# A nanobody against a hemerythrin-like domain protein from Bacteroidota

The target is a hemerythrin-like domain-containing protein from Bacteroidota.

Target sequence: MAKKLINWTERYSVFYDEIDKQHKKLIDMINELYDSFSNGKANEVLEEILLRMIKYTDYHFKTEEKYFAKYSFSDEKAHIKEHEEFVLEVSKFYDDFKKKNLNLSYEVMNFLRTWLLKHILGSDKKYTNEFKLKNIKEL

Starting nanobody, numbered straight along the chain: QVQLQESGGGLVQAGGSLRLSCAASGSYEKIFTVGWYRQAPGKQREFVAISHPAMNIRAGSVKGRFTISRDNAKNTVYLQMNSLEPEDTAVYYCNVGDGMVEYWGQGTQVTVSA

This is the structural model for those sequences.
Amino acid sequence: MAKKLINWTERYSVFYDEIDKQHKKLIDMINELYDSFSNGKANEVLEEILLRMIKYTDYHFKTEEKYFAKYSFSDEKAHIKEHEEFVLEVSKFYDDFKKKNLNLSYEVMNFLRTWLLKHILGSDKKYTNEFKLKNIKEL
Amino acid sequence: QVQLQESGGGLVQAGGSLRLSCAASGSYEKIFTVGWYRQAPGKQREFVAISHPAMNIRAGSVKGRFTISRDNAKNTVYLQMNSLEPEDTAVYYCNVGDGMVEYWGQGTQVTVSA
């Protein structure tokens, strides 16, 4: 039975199906990393999952940032800054993973869970609520 | 579909430099992250570098020697390889993907002589 760090609930929905699908995929990748680490998978497996997650995070952030520009999200710069800071922090954890692999993998998973859920429930809902007020029905 | 064409490989003496290019065509605008991987004879393919808009991530063995950059006007990504060592000898692959769907080039040979 696969171990999950995050279970999706509807309270994480930000209204728009495209964004919810991408959030669910990020959650799946975090859960995959957690399950593989908890089962003692080799560092090559953990690295592969982390690199895939980094690529998908970039894709996801670019999807959101495209819509910020398209619909003139009022807090666009602050939101993009959050995205940039997350990517820098994941890069630091990747470097530490390659140098000190045991405690850093657990720390990475705790950071990823906390950051993602706080970002979805806070910053992401800020922009999707603004889009709802602008009567944007779908993305 | 994304089509990838690597170039710039070749033979170089240890300590030398090479610049690899990866030209992309097709539905490129949905794919922002470009990576470089390499495969030496008898070894598994290994990660070299990823270009990300906020930062670049490189394998520890190439950190400080390899730099990845992008020219969006030419739809081309570059891997600048400095201070080359014989252990850098490999086929280098350009990769584009979102972590779910991945596209690969055919590879370009890099050979570093002692």

Every structure and every binding outcome described here comes from a structure prediction model; none of it has been measured in an assay.

## CDR2 and CDR1 around the target's Asp58

Trial 1 makes the swap His52Leu, in CDR2. The variant is predicted to bind about as well as the starting nanobody, so the start remains the parent sequence. His52 hydrogen-bonds to the target's Asp58 and packs against Asp58 and Val87. Leu52 cannot make that hydrogen bond, but it rests on the target's Ile54 as well as Asp58. Elsewhere, the binder's Tyr37 loses its hydrogen bond to the target's Lys55. A plausible reading is that the greasy contact with Ile54 roughly offsets the lost polar ones.

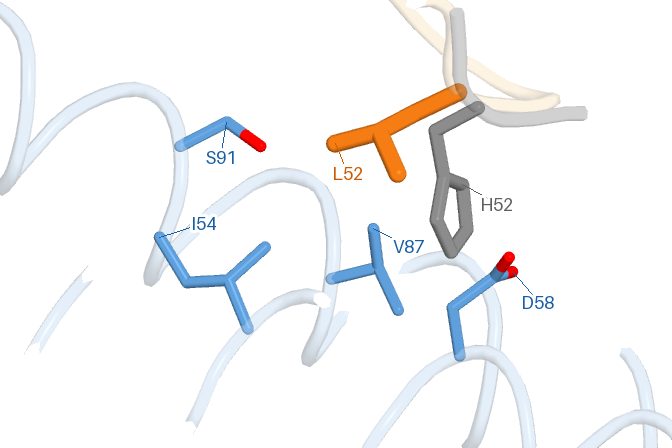
His52Leu in close-up, with the old side chain in gray, the new one in orange and the target's Ile54, Asp58, Val87 and Ser91 in blue. Here and below, any dashes link polar atoms that lie close in one sampled model; the text counts only contacts that most of the models share.

Trial 2 turns to CDR1 with the swap Ile31Asp. Predicted affinity falls sharply, and the parent sequence stays as it was. Ile31 makes no lasting contact with the target in the parent model, while the Asp31 variant gives no binding pose the model trusts. The contacts therefore don't explain the size of the drop. The swap does replace a greasy side chain with a charged one, which may disturb the loop itself.

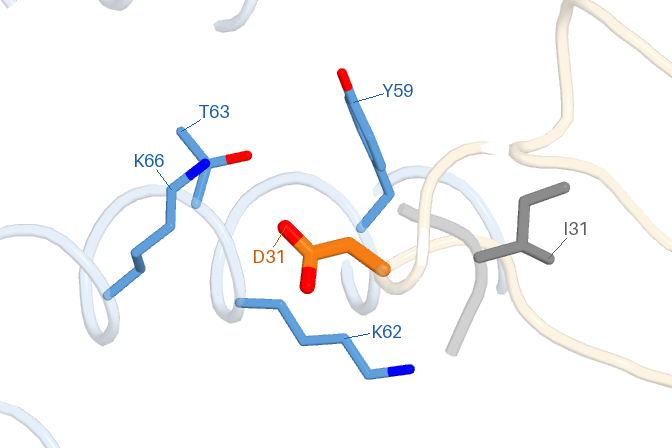
Ile31Asp in close-up, with the target's Tyr59, Lys62, Thr63 and Lys66.

## The tip of CDR3 and its neighbor in CDR1

Trial 3 makes the swap Asp98Tyr, in CDR3. By the model, this variant is much less likely to bind, and the parent sequence is kept. Asp98 sits against the target's Tyr56 and Tyr59, and its backbone hydrogen-bonds with the backbone of Tyr56. With Tyr98 the model finds no reliable placement, so none of these contacts can be counted on. Tyrosine is much larger than aspartate and carries no charge, and either difference could be at fault.

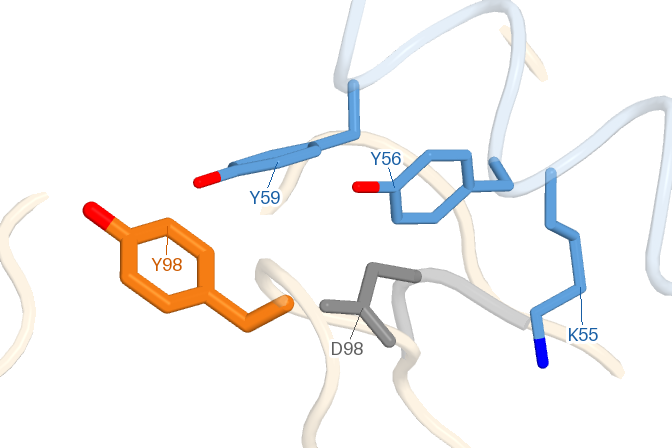
Asp98Tyr in close-up, with the target's Lys55, Tyr56 and Tyr59.

Trial 4 stays at the same position with Asp98Phe. It scores far below the parent sequence and is set aside. The contacts at stake are the same ones to the target's Tyr56 and Tyr59, and again no dependable pose emerges. Phenylalanine lacks tyrosine's hydroxyl, so that group alone is unlikely to have been the trouble in the previous trial. Bulk and the missing charge both remain possible causes.

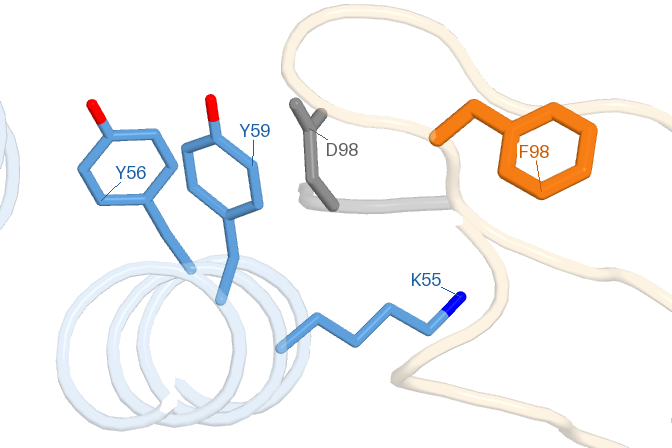
Asp98Phe laid onto the earlier design's pose, with the target's Lys55, Tyr56 and Tyr59.

Trial 5 moves to CDR1 with the swap Thr33Ala. The variant comes out ahead in the prediction by a plain margin, and it becomes the new parent sequence. Thr33 packs on the target's Lys55 and hydrogen-bonds to Asp58. Ala33 keeps the packing on Lys55 but cannot make the side-chain hydrogen bond. Counting contacts would suggest a loss, so they don't explain the gain. One possibility is that the smaller, nonpolar alanine is easier to bury here.

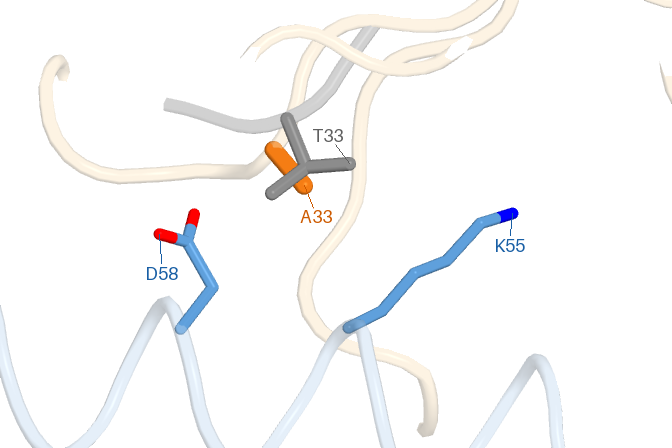
Thr33Ala in close-up, with the target's Lys55 and Asp58.

Trial 6 makes the swap Gly99Arg, next to Asp98 in CDR3. It is predicted to bind far more weakly, and the Ala33 design remains the parent sequence. Gly99 only grazes the target's Met29, Arg52 and Lys55. Arg99 leaves the model without a pose it can support. Arginine brings both length and positive charge to a spot where the target already presents Arg52 and Lys55, so crowding and repulsion are both likely contributors.

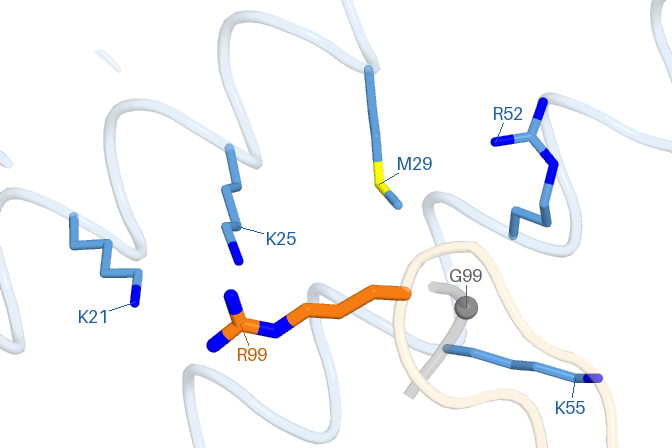
Gly99Arg laid onto the earlier design's pose, with the target's Lys21, Lys25, Met29, Arg52 and Lys55.

## Across CDR2 and CDR3 again

Trial 7 repeats the swap His52Leu, now in the parent sequence that carries Ala33. This time it scores plainly below the parent, and His52 is kept. His52 hydrogen-bonds to the target's Asp58 and packs on it; Leu52 retains only the packing. In the first trial leucine also reached Ile54, a contact that is missing here. With Thr33 gone, His52 may matter more as a polar partner for Asp58.

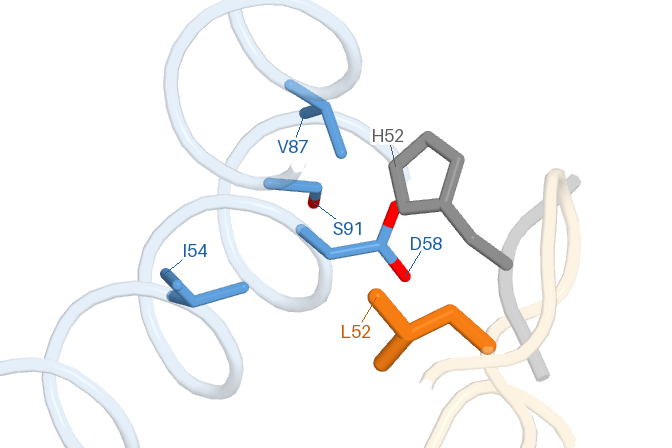
His52Leu in the Ala33 design, with the target's Ile54, Asp58, Val87 and Ser91.

Trial 8 returns to CDR3 with Asp98Trp. Predicted affinity drops steeply, and the parent sequence stands. Asp98 still offers its backbone hydrogen bond to Tyr56 and its packing on the target's Tyr56 and Tyr59, while Trp98 yields no convincing pose. Tryptophan is the largest side chain available and is uncharged, so this result fits the same two explanations as tyrosine and phenylalanine.

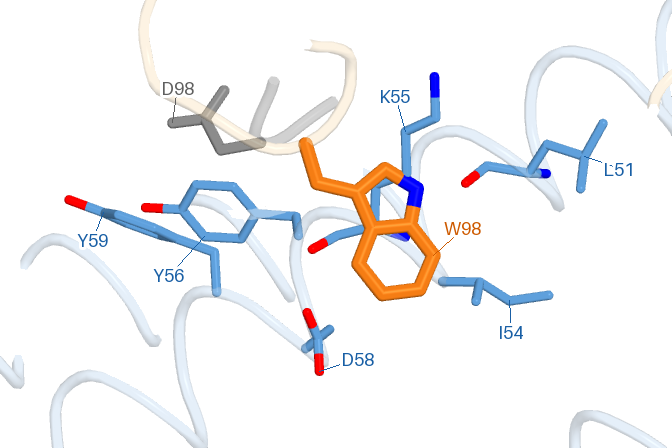
Asp98Trp laid onto the earlier design's pose, with the target's Leu51, Ile54, Lys55, Tyr56, Asp58 and Tyr59.

Trial 9 tries Asp98Leu. The variant is far less likely to bind, by the model, and aspartate stays. The same contacts to the target's Tyr56 and Tyr59 are put at risk, and the pose is once more unreliable. Leucine is not aromatic and is smaller than the earlier replacements, so a large ring is not needed to cause the problem. The loss of aspartate's polar, charged character looks the more likely common thread.

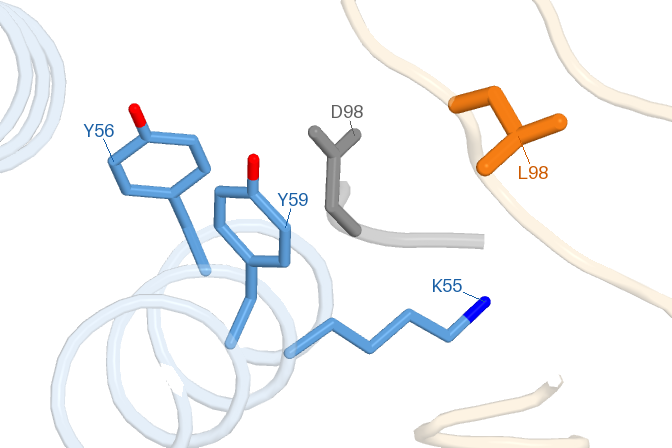
Asp98Leu laid onto the earlier design's pose, with the target's Lys55, Tyr56 and Tyr59.

Trial 10 makes the swap Ile57His, at the far end of CDR2. It falls far behind in the prediction, and the parent sequence is unchanged. Ile57 packs on the target's Ile54, one greasy side chain against another. His57 gives no pose the model is sure of. Histidine is more polar than isoleucine and probably a poorer match for that greasy neighbor.

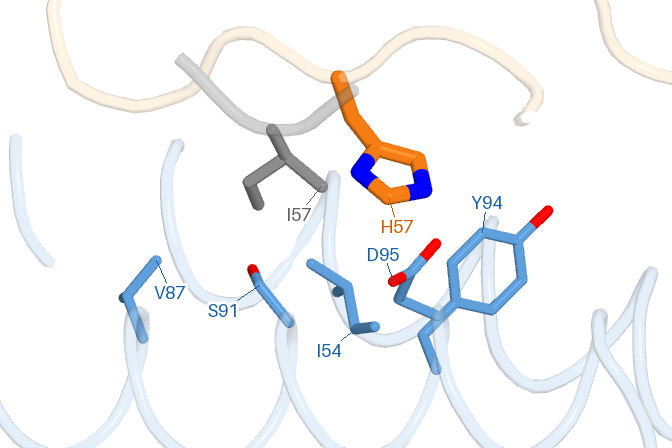
Ile57His in close-up, with the target's Ile54, Val87, Ser91, Tyr94 and Asp95.

## CDR1 against Tyr59 and Lys62

Trial 11 makes the swap Ile31Val. Despite being a small change, it is predicted to bind much more weakly and is not carried forward. In the current parent model Ile31 does touch the target, packing on Tyr59, Lys62 and Thr63. Val31 leaves no trustworthy pose. Valine is just as greasy but one carbon shorter, so it may fill this spot less well, although such a large drop is more than the contacts readily explain.

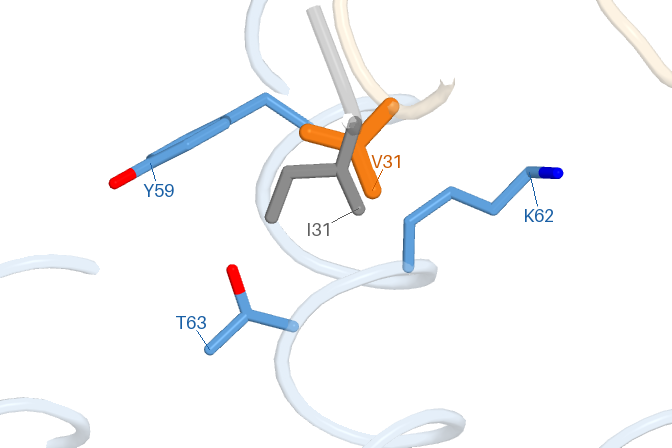
Ile31Val in close-up, with the target's Tyr59, Lys62 and Thr63.

Trial 12 makes the swap Phe32Ser. Its score lands far below that of the parent sequence, which is retained. Phe32 packs on the target's Tyr59, ring near ring. Serine is small and polar, and with it the model no longer commits to a pose. The likeliest reason is the loss of a large greasy surface beside Tyr59.

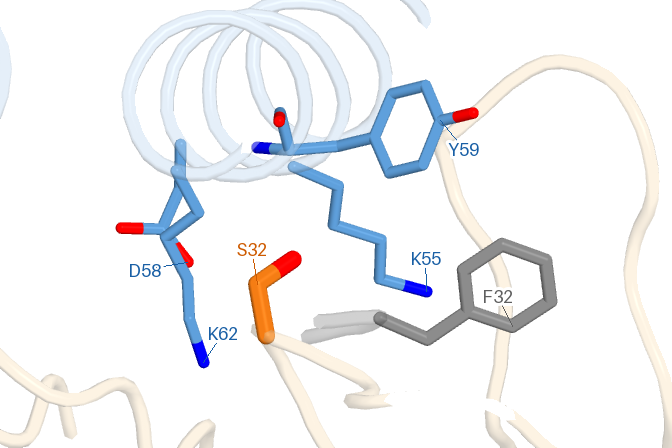
Phe32Ser in close-up, with the target's Lys55, Asp58, Tyr59 and Lys62.

Trial 13 tests Phe32Val at the same place. Here too the model expects much weaker binding, and Phe32 stays. The contact in question is again the packing on the target's Tyr59, and the variant's pose cannot be relied on. Valine is greasy, so greasiness alone does not appear to be enough; the size or the aromatic ring of phenylalanine seems to count.

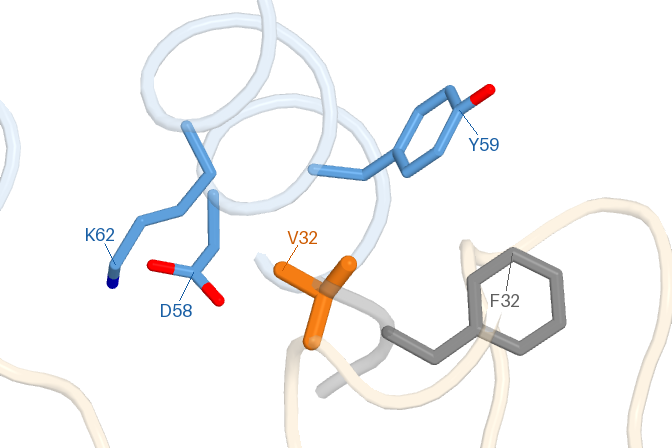
Phe32Val in close-up, with the target's Asp58, Tyr59 and Lys62.

Trial 14 makes the swap Ala33Asp. The variant is predicted to bind far less well, and Ala33 is kept. Ala33 packs on the target's Lys55. An aspartate might have been expected to pair with that lysine, yet no credible pose results. The target's Asp58 is also close by, and repulsion between two negative charges is a reasonable suspect.

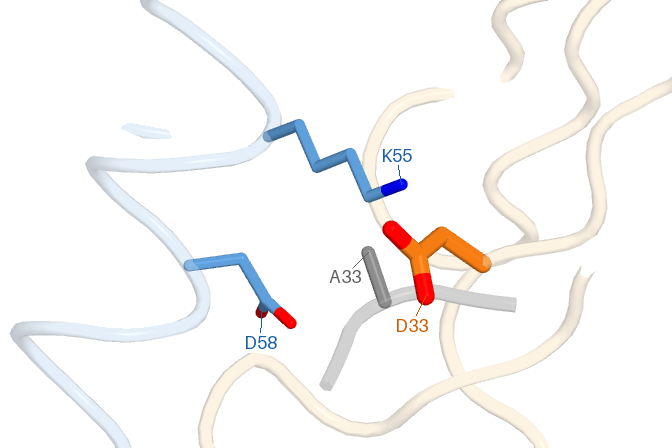
Ala33Asp in close-up, with the target's Lys55 and Asp58.

## CDR2 beside Phe61 and Lys62

Trial 15 makes the swap Pro53Val. Predicted affinity rises by a large margin, and this design becomes the parent sequence, now carrying Ala33 and Val53. Pro53 packs only on the target's Lys62. Val53 packs on both Phe61 and Lys62, and its backbone hydrogen-bonds to Asp58. CDR1 also settles closer: the backbones of Phe32 and Ala33 gain hydrogen bonds to the target's Lys62 and Asp58, and Ala33 packs on Asp58. In exchange, His52 gives up its earlier hydrogen bond to Asp58, and Asp98 no longer packs on Tyr56. Valine's backbone is less constrained than proline's, which may be what allows the new arrangement.

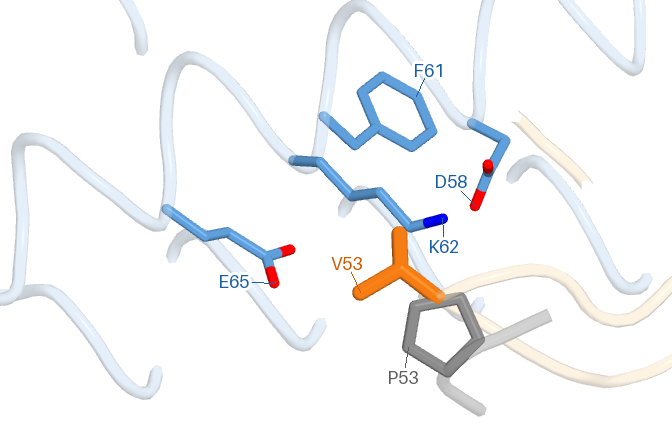
Pro53Val in close-up, with the target's Asp58, Phe61, Lys62 and Glu65.

Trial 16 makes the swap Asn56Glu. It scores far below the parent sequence and is dropped. Neither Asn56 nor Glu56 makes a lasting contact with the target, so any effect must be indirect. The backbone hydrogen bonds from Phe32 to Lys62 and from Ala33 to Asp58 disappear, along with Ala33's packing on Asp58. His52 regains its hydrogen bond to Asp58, Ile57 packs on Tyr94 and Asp98 packs on Tyr56, but these don't make up for the loss in the prediction. Why a residue away from the target has this effect is not clear from the contacts.

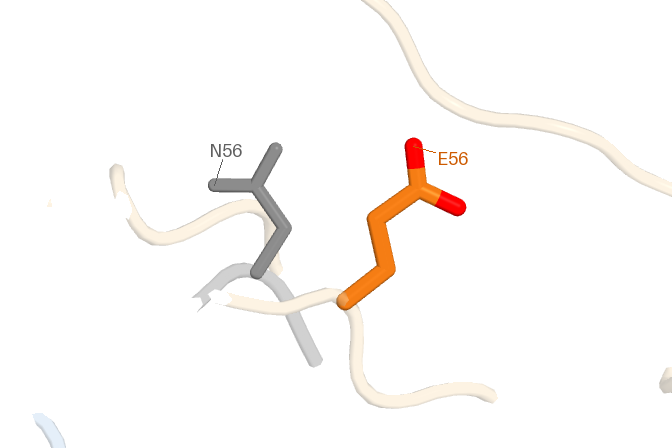
Asn56Glu in close-up, with no target residue near enough to be drawn.

Trial 17 makes the swap Ile50Leu. The model again predicts much weaker binding, and Ile50 remains. Both side chains pack on the target's Lys55, so the direct contact looks unchanged. What changes is CDR1, which loses the same backbone hydrogen bonds to Lys62 and Asp58 and the same packing on Asp58 as in the previous trial. Leucine matches isoleucine in size and greasiness but branches differently, and that difference in shape may be enough to shift the loops.

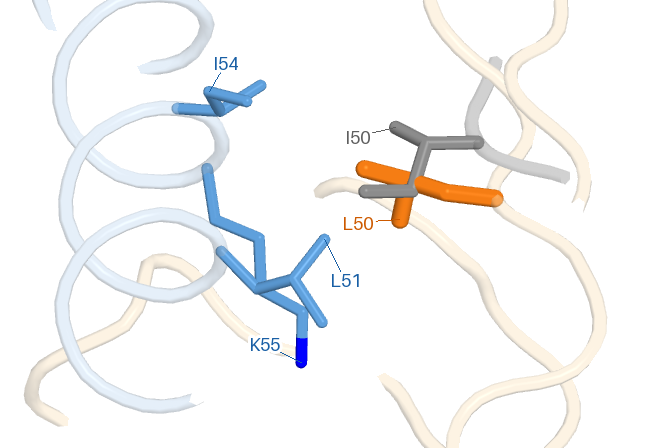
Ile50Leu in close-up, with the target's Leu51, Ile54 and Lys55.

The best design overall is therefore the starting nanobody with Thr33Ala plus Pro53Val, and it is predicted to bind far more tightly than the start.

Final nanobody: QVQLQESGGGLVQAGGSLRLSCAASGSYEKIFAVGWYRQAPGKQREFVAISHVAMNIRAGSVKGRFTISRDNAKNTVYLQMNSLEPEDTAVYYCNVGDGMVEYWGQGTQVTVSA

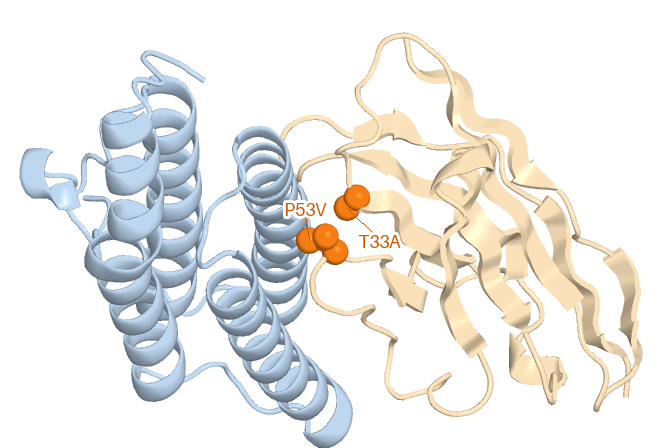
The whole final complex, with the target in pale blue, the binder in pale orange and the side chains that differ from the start as orange spheres.

## What this target wants from a binder

The predictions favor a CDR1 that lies close to the target's Asp58, Tyr59 and Lys62. Position 31 favors isoleucine over both valine and aspartate, and position 32 favors phenylalanine over a small polar or a smaller greasy residue. At position 33, small and uncharged is best: alanine beats threonine, and aspartate does badly beside Asp58.

In CDR2, valine at 53 is preferred to proline, giving contact with Phe61 and Lys62 and a backbone hydrogen bond to Asp58. Histidine at 52 is the safer choice, though its advantage over leucine shows only once Ala33 is present. Isoleucine is favored at 50 and 57, and asparagine at 56 is better left alone even though it doesn't touch the target.

In CDR3, aspartate at 98 should stay, since every larger, uncharged replacement fares badly. Glycine at 99 should not give way to a long, positive side chain near Arg52 and Lys55.

Other contacts in the final model were never tested by a swap, so their importance is only inferred. Glu102 forms a salt bridge with the target's Lys55 and Lys63 forms one with Asp95, both sensible matches of opposite charge. Tyr37 and Asn95 hydrogen-bond to Lys55, Phe47 packs on Leu51 and Tyr94, and Met100 packs on Lys25, Met29 and Tyr56. Arg70 sits near the target's Lys62, a pairing of like charges that may be a weak point.